The target is a domain-containing protein from Alphaproteobacteria, possibly just one domain of it: MNNEFSRVIDIVKIKPSGTKLQTIGSDDECHALKNRLGVEGFMNLRMDVDITPWRKQGLRVEGVVEADIEQICGVSLETIVQHIEEPLAFFLLPEHLAKGMADDEDEDLPEILQNGRADIGEIAIQNLSLGISPYPRKNGVSLSYLESEEVDEDQKQDNPFAVLERLSTPKAD

The starting antibody Fv, numbered sequentially along each chain, is: VH: EVQLVESGGGLIQPGGSLRLSCAASGLTFSDYDMHWVRQAPGKGLEWVSVLDYDGDTYYADSVKGRFTISRNNSKNTLYLQMNSLRAEDTAIYYCARESLLAIGSWGQGTLVTVSS VL: DIQMTQSPSSVSASVGDRVTITCRASQGISSFLAWYQQKPGKAPQLLIYAASRLLSGVPPRFSGSGSGTDFTLTITSLQPEDFASYYCQQYYNEYTFTFGGGTKVEIK

The predicted pose of the binder on its target:
Amino acid sequence: MNNEFSRVIDIVKIKPSGTKLQTIGSDDECHALKNRLGVEGFMNLRMDVDITPWRKQGLRVEGVVEADIEQICGVSLETIVQHIEEPLAFFLLPEHLAKGMADDEDEDLPEILQNGRADIGEIAIQNLSLGISPYPRKNGVSLSYLESEEVDEDQKQDNPFAVLERLSTPKAD
Amino acid sequence: EVQLVESGGGLIQPGGSLRLSCAASGLTFSDYDMHWVRQAPGKGLEWVSVLDYDGDTYYADSVKGRFTISRNNSKNTLYLQMNSLRAEDTAIYYCARESLLAIGSWGQGTLVTVSS
Amino acid sequence: DIQMTQSPSSVSASVGDRVTITCRASQGISSFLAWYQQKPGKAPQLLIYAASRLLSGVPPRFSGSGSGTDFTLTITSLQPEDFASYYCQQYYNEYTFTFGGGTKVEIK
Repeated sequence: MNNEFSRVIDIVKIKPSGTKLQTIGSDDECHALKNRLGVEGFMNLRMDVDITPWRKQGLRVEGVVEADIEQICGVSLETIVQHIEEPLAFFLLPEHLAKGMADDEDEDLPEILQNGRADIGEIAIQNLSLGISPYPRKNGVSLSYLESEEVDEDQKQDNPFAVLERLSTPKAD
Repeated sequence: EVQLVESGGGLIQPGGSLRLSCAASGLTFSDYDMHWVRQAPGKGLEWVSVLDYDGDTYYADSVKGRFTISRNNSKNTLYLQMNSLRAEDTAIYYCARESLLAIGSWGQGTLVTVSS
Repeated sequence: DIQMTQSPSSVSASVGDRVTITCRASQGISSFLAWYQQKPGKAPQLLIYAASRLLSGVPPRFSGSGSGTDFTLTITSLQPEDFASYYCQQYYNEYTFTFGGGTKVEIK
């Protein structure tokens, strides 16, 4: 299955001082993501990240992914438009280093640079999907919310309890 | 199961030298970044040094030039050579393995006391 | 270096209480923050990484939140085994880890 919002980065193209990437999802990408995420509408997808060298063989990715989604309110049956904004903060490492870091009782792995490359668009969509409520409410839910509901559309869950809130107010220069 | 056991602590006079050892089981040192972290009596945690998987070393400013981190892979042992010791180096010294990009596995520590 | 300011320095609490510990970074560190628990006479143990992700086996009464510069560790129903010192630690910078000053949670 092809990644709908593919933004592949290559470590050899990242400047020593860092590289900024600002990208917007096309109408075709948004339409495909609407279908993948099972929402009534998906639009205004944007990813803004800073990518900096981290340690000798890795990258640090910091930023935000955001989009507008449409869902049907489970109570009123009206269309609800929500702005979803999820912070991005992760490291990318070559597979051989990432595998060594996950040999304990914790099965979480860092994100992988494969042949020096990673699809950070796909990583961003995975993070964005965690911010989508399975039971949207009309009243009091029309914008990004500090309080988020637990959403697990896949069955991948490395934290048995949902975080209570997500703050996406980075103090980047 | 990862186990880290420090040894070599003791009482030493200012200006003296001491070598700490950390024996590991359940891991291969060359696969991990290995750290020393210290804690002065009644105080908080202070990072001291790291030996990365590639063999490069990094130090806190407070110990740079006086302390040397190293390893012997065949003995699966990490070392901290401490020279020109000062009273402020008095602490429990922990050997630790980096995990999940934080410090995940800790030894029980060995006490170093620098006193006249 | 990134300085981590932790408060309060101590708190007296009873079993069942809600305890909140805060940690502030001198600059943005995104979510690259860990929380450690240290029981008396023992080594520290990692509780939380990435600001909010609990290690396997950590009781659900522990939670972490925050991003950027302001972070919180919360214990929602304090248990006898939770009387310990707690430290935050940033891992945003390469190999220049810094810890907060610690918070001692004491029995009332």

Every structure here, and every gain, loss or tie in binding, is computed rather than measured.

Is light-chain R53K, which replaces a CDR-L2 arginine salt-bridged to target D108, worth pursuing for binding? Yes, it is predicted to bind better, and it becomes the best design so far. The lysine only grazes D108, while light-chain Y49 now packs against that residue. The smaller side chain may leave the tyrosine room, though the contacts do not clearly explain the gain.

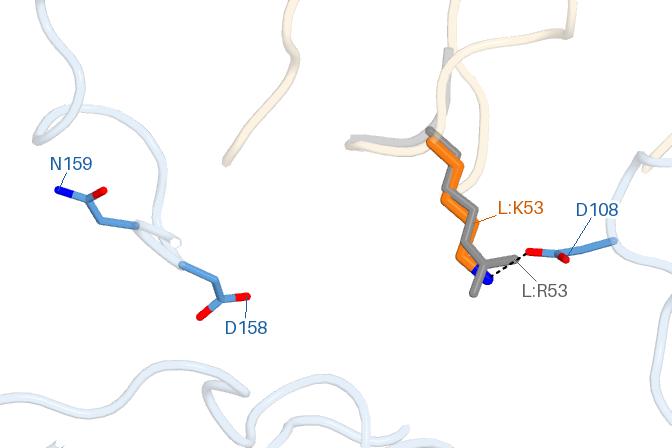
Light-chain R53K is shown near target D108, with the old side chain gray, the new one orange and target residues blue. Here and below, any dashes link polar atoms that lie close in one sampled model; some don't hold up in repeat predictions, and the text doesn't count them.

Heavy-chain L101 in CDR-H3 packs against target W54, F91, M101 and P110, so is L101Y a downgrade from the best design so far? Yes, a predicted downgrade, and it is set aside. The tyrosine keeps F91 and P110 but loses W54 and M101, suggesting that the ring seats poorly in this version of the binder.

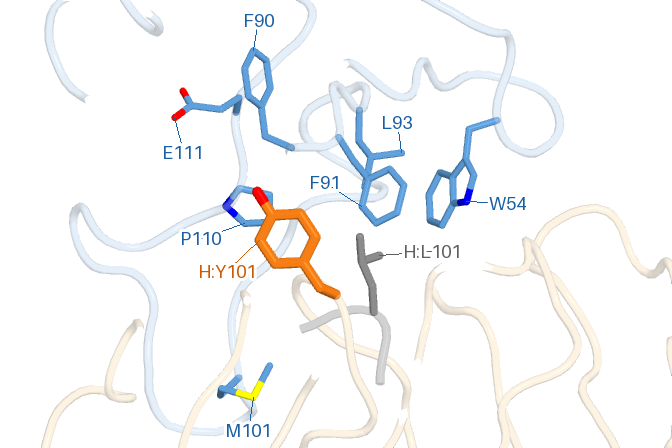
Heavy-chain L101Y is shown with target W54, F91, M101 and P110.

Heavy-chain G104 has no steady target contact, while light-chain F32 in CDR-L1 lies against target R60, A89, F90 and F91. What do G104Y and F32Y together do to the interaction? They loosen it greatly in the prediction and are dropped. No reliable binding pose emerges. The added hydroxyl may not suit a largely nonpolar patch, or replacing glycine may distort CDR-H3; the pair cannot separate these possibilities.

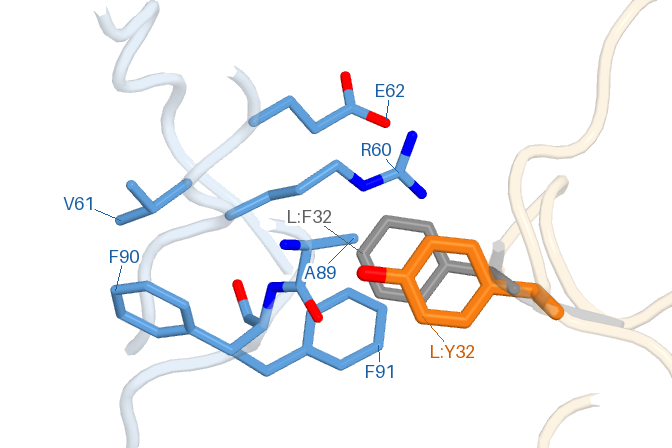
Light-chain F32Y is shown with target R60, A89, F90 and F91.

Heavy-chain S99 hydrogen-bonds to target D103 and the backbone of target M101. Should I expect S99F, with light-chain F32K at the patch around target F91, to leave binding intact or change it? Expect a large change for the worse, so neither is kept. The model cannot place this variant confidently. Lysine plausibly fits badly among nonpolar residues and beside positive target R60, but the heavy-chain substitution may contribute too.

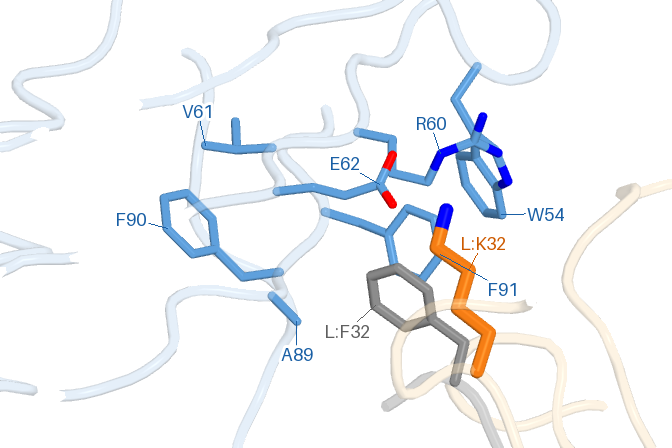
Light-chain F32K, with the variant laid onto the earlier design's pose, is shown with target R60, A89, F90 and F91.

Heavy-chain L100 shares a backbone-to-backbone hydrogen bond with target M101, so does L100N help, hurt or make no difference? It hurts predicted binding, and leucine stays. The pose becomes uncertain, leaving no contacts to explain why. Asparagine could make the same backbone bond, so it may instead alter the loop's shape or offer too little packing surface.

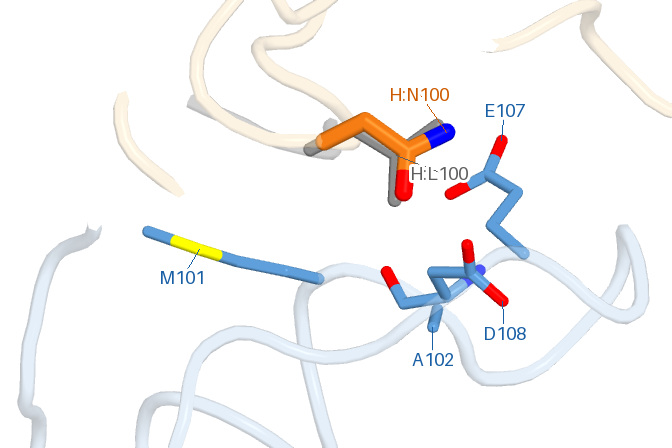
Heavy-chain L100N is shown with target M101, A102, E107 and D108.

Heavy-chain D54 and D56 in CDR-H2 both pack against and form salt bridges with target K56. Would D54M with D56Y tighten or loosen the grip? The pair is predicted to loosen it sharply and is discarded. No dependable pose is found. Removing two negative charges around one lysine is the likely cause, although neither substitution is tested alone.

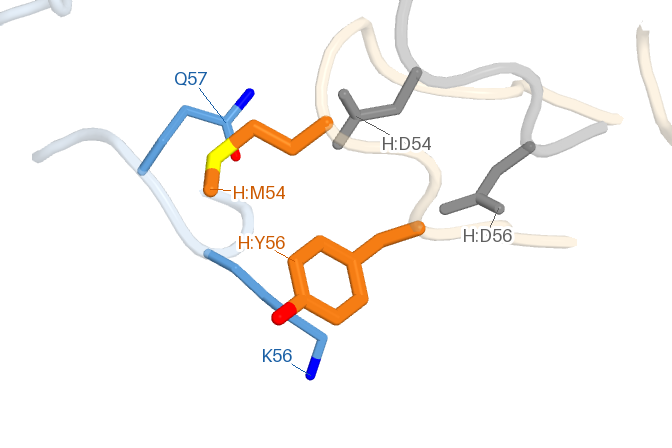
Heavy-chain D54M and D56Y are shown with target K56 and Q57.

Is heavy-chain D33L, which replaces a CDR-H1 aspartate salt-bridged to target R55, worth pursuing? Yes, it is predicted to bind far better and becomes the best design so far. Leucine packs against R55, and light-chain S56 gains a hydrogen bond to target D104, though a few contacts elsewhere fade. Arginine has a hydrocarbon stem, and heavy-chain E98 already pairs with its charge, so covering it may be worth more than burying a second acid.

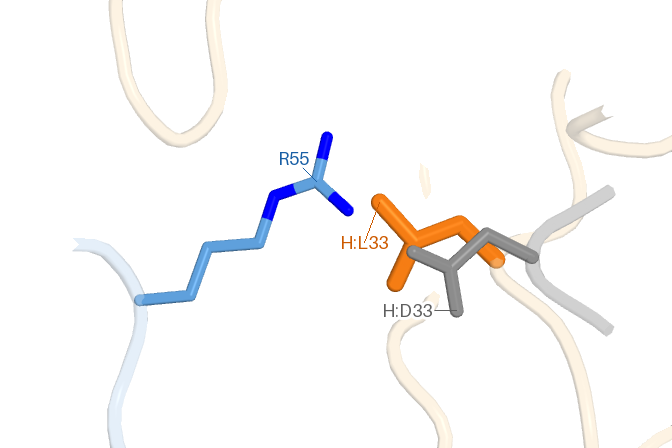
Heavy-chain D33L is shown with target R55.

Heavy-chain Y32 packs on target G100 and hydrogen-bonds to its backbone, while light-chain F97 just brushes target R55. Is Y32I with F97S a downgrade? No, the prediction is essentially a lateral move, and neither is adopted. Isoleucine still packs on G100, and the serine makes no steady contact. Heavy-chain R97 takes up a bond to the G100 backbone, perhaps compensating for the missing hydroxyl.

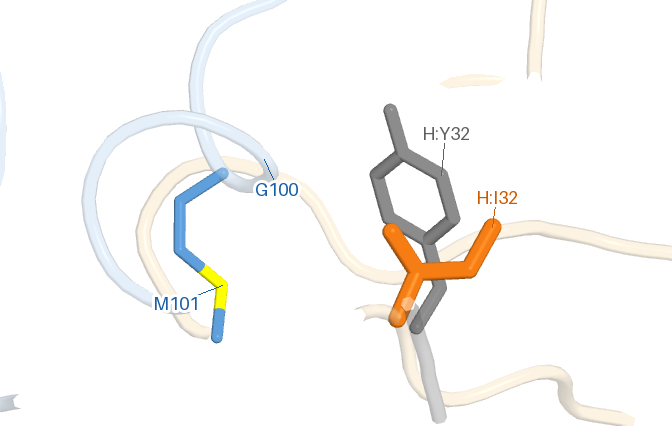
Heavy-chain Y32I is shown with target G100 and M101.

Heavy-chain S99 bonds to the backbone of target M101, and light-chain Y91 in CDR-L3 packs on target F91. What do S99K and Y91R do to the interaction? They loosen it in the model and are not kept. The lysine gains a salt bridge with target D103. The arginine packs on target W54 and F91 but brings positive charge close to target R55, and that repulsion may outweigh the new bridge.

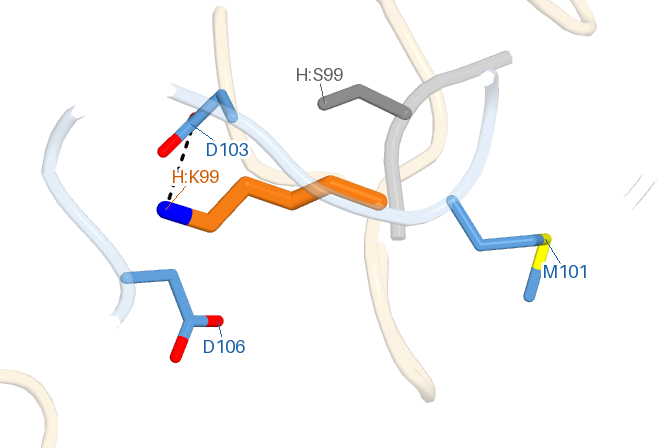
Heavy-chain S99K is shown with target M101, D103 and D106.

Heavy-chain S99 still bonds to the target M101 backbone, and heavy-chain L101 rests on target W54, F91, M101 and P110. Should I expect S99L with L101Y to leave binding intact or change it? Expect a change for the better, and both carry forward. The new leucine packs on target A102, while the tyrosine keeps all four contacts and adds target L93. Since L101Y alone fared worse earlier, its fit probably depends on its surroundings, which now include heavy-chain L99 and L33.

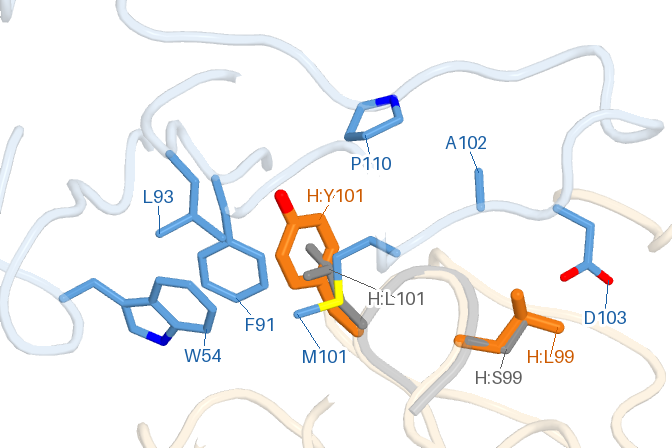
Heavy-chain L101Y and S99L, with the old binder laid onto the new pose, are shown with target W54, F91, L93, M101, A102 and P110.

Heavy-chain Y101 now packs into that hydrophobic patch, while light-chain S56 in CDR-L2 has no steady contact. Does Y101F with S56H help, hurt or make no difference? It is computed to be about neutral, so the best design so far stands. Phenylalanine touches the same target residues, and histidine only skims target E105. The ring seems to matter more than its hydroxyl.

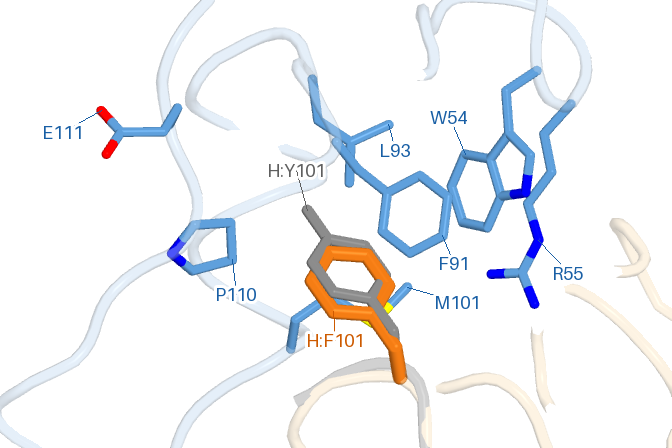
Heavy-chain Y101F is shown with target W54, F91, L93, M101 and P110.

Heavy-chain D52 forms a salt bridge with target K56, and light-chain L55 makes no steady contact. Would D52E with L55E tighten or loosen the grip? The model says loosen, and both are left behind. Heavy-chain E52 keeps the bridge, but light-chain E55 sits near negative target D103, which loses its salt bridge to heavy-chain R97. Repulsion from this acidic loop is the likelier culprit.

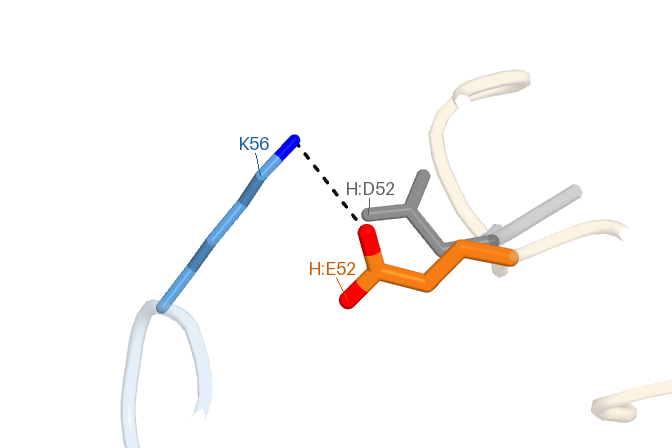
Heavy-chain D52E is shown with target K56.

Heavy-chain L100 pairs backbones with target M101 and packs on target A102, while light-chain E94 packs on target W54 and R55 and hydrogen-bonds to the R55 backbone. Is L100H with E94D worth pursuing? Yes, predicted binding improves, making this the best design so far. Histidine keeps the leucine's contacts and adds packing and a hydrogen bond with target D106. Aspartate holds R55 but gives up W54, and heavy-chain D31 gains a salt bridge with target K99. The bond to D106 may help, though neither substitution is isolated.

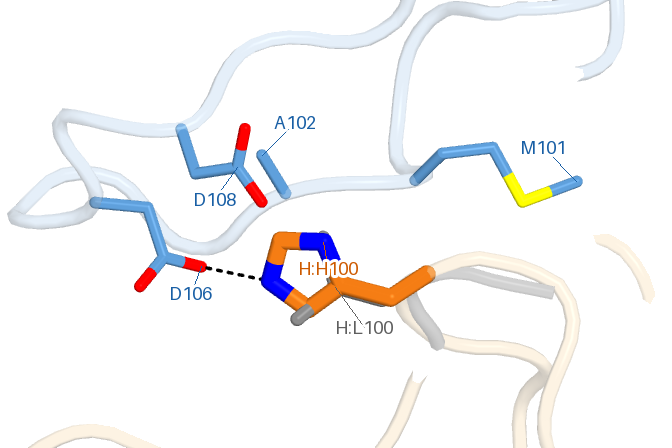
Heavy-chain L100H is shown with target M101, A102 and D106.

Heavy-chain Y101 covers the patch around target F91, and light-chain Y92 packs on and hydrogen-bonds to target R60 and E62. Is Y101G with Y92L a downgrade? Yes, a large predicted one, and both tyrosines stay. Glycine scarcely reaches the target, leucine holds R60 but loses E62, and the binder shifts position. Emptying the hydrophobic patch and removing the hydroxyl's bonds probably both cost something.

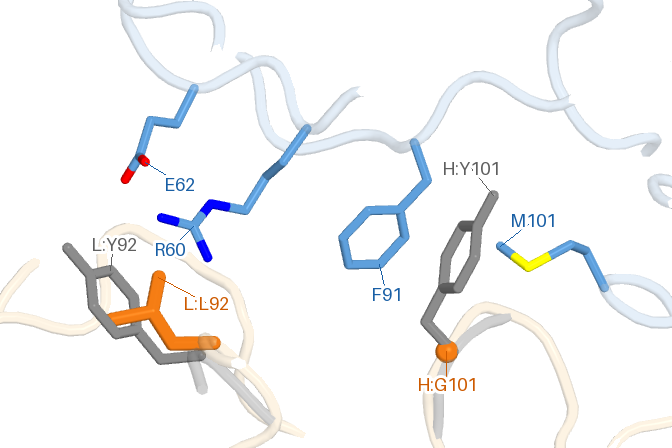
Heavy-chain Y101G and light-chain Y92L, with the old binder laid onto the new pose, are shown with target R60, E62, F91 and M101.

Light-chain D94 packs on and hydrogen-bonds to target R55, so what does D94S do to the interaction? Nothing notable; the modelled interaction holds, and aspartate is retained. Serine makes the same contacts, including the bond to the R55 backbone, suggesting that hydrogen bonding matters more here than negative charge.

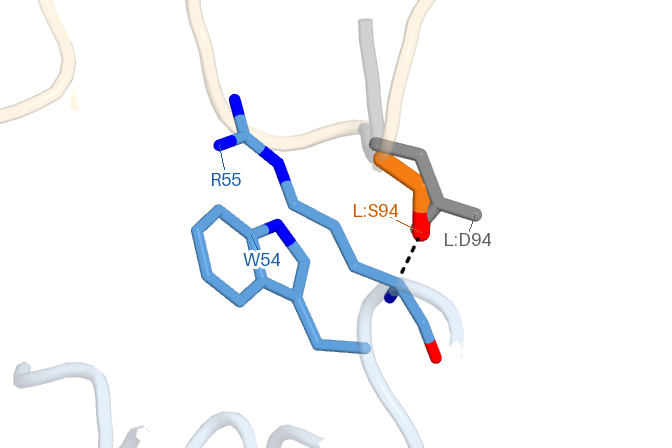
Light-chain D94S is shown with target W54 and R55.

Light-chain F32 spans target R60, A89, F90 and F91, and light-chain D94 bonds to target R55. Should I expect F32I with D94L to leave binding intact or change it? Expect a much weaker interaction, so neither is taken forward. Isoleucine reaches only F91, leucine packs on target R55 and K56 without hydrogen bonds, and the pose moves. Losing either the broad ring or the polar anchor could be responsible.

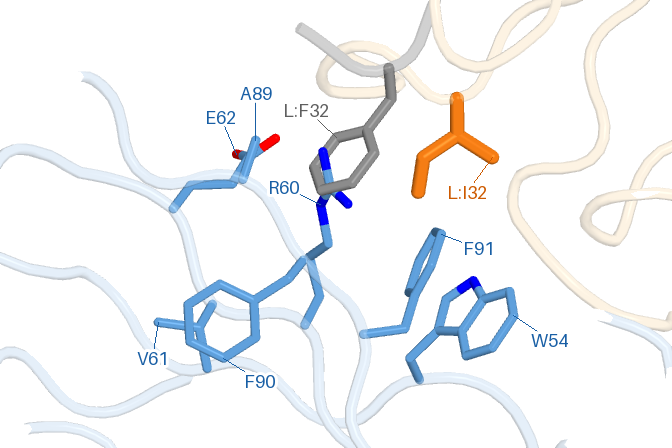
Light-chain F32I is shown with target R60, A89, F90 and F91.

The best design overall carries heavy-chain D33L, S99L, L100H and L101Y with light-chain R53K and E94D. It has a confidently modelled interface and is predicted to bind far better than the start: VH: EVQLVESGGGLIQPGGSLRLSCAASGLTFSDYLMHWVRQAPGKGLEWVSVLDYDGDTYYADSVKGRFTISRNNSKNTLYLQMNSLRAEDTAIYYCARELHYAIGSWGQGTLVTVSS VL: DIQMTQSPSSVSASVGDRVTITCRASQGISSFLAWYQQKPGKAPQLLIYAASKLLSGVPPRFSGSGSGTDFTLTITSLQPEDFASYYCQQYYNDYTFTFGGGTKVEIK

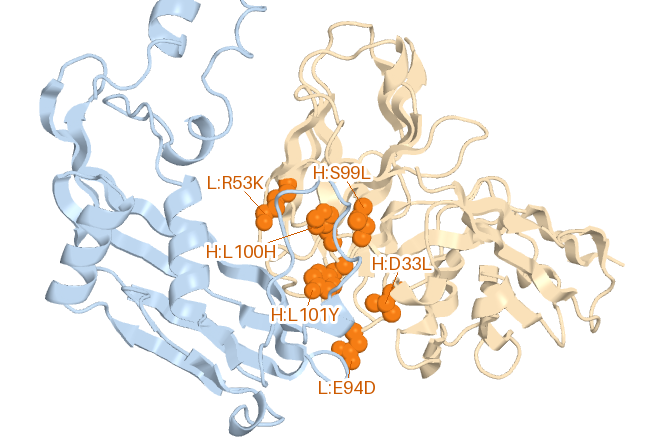
The final complex is shown with the target pale blue, the binder pale orange and side chains that differ from the start as orange spheres.

What does this target want from a binder? The predictions favor aromatic cover around target F91: tyrosine or phenylalanine at heavy-chain 101, alongside leucine at heavy-chain 99, and phenylalanine at light-chain 32. Every variant replacing that light-chain ring fares far worse, though each carries a second substitution. Tyrosine at light-chain 92 extends the interface to target R60 and E62.

Around target R55, they favor leucine at heavy-chain 33, the largest single-substitution gain, with heavy-chain E98 supplying the charge and a small hydrogen-bonding residue at light-chain 94. Target K56 appears to want the acids at heavy-chain 52, 54 and 56. The target's acidic loop suits heavy-chain R97 and H100 and light-chain K53. The predictions argue against stripping the acids around target K56, emptying the hydrophobic patch, asparagine at heavy-chain 100, and placing like charges beside target R55 or D103.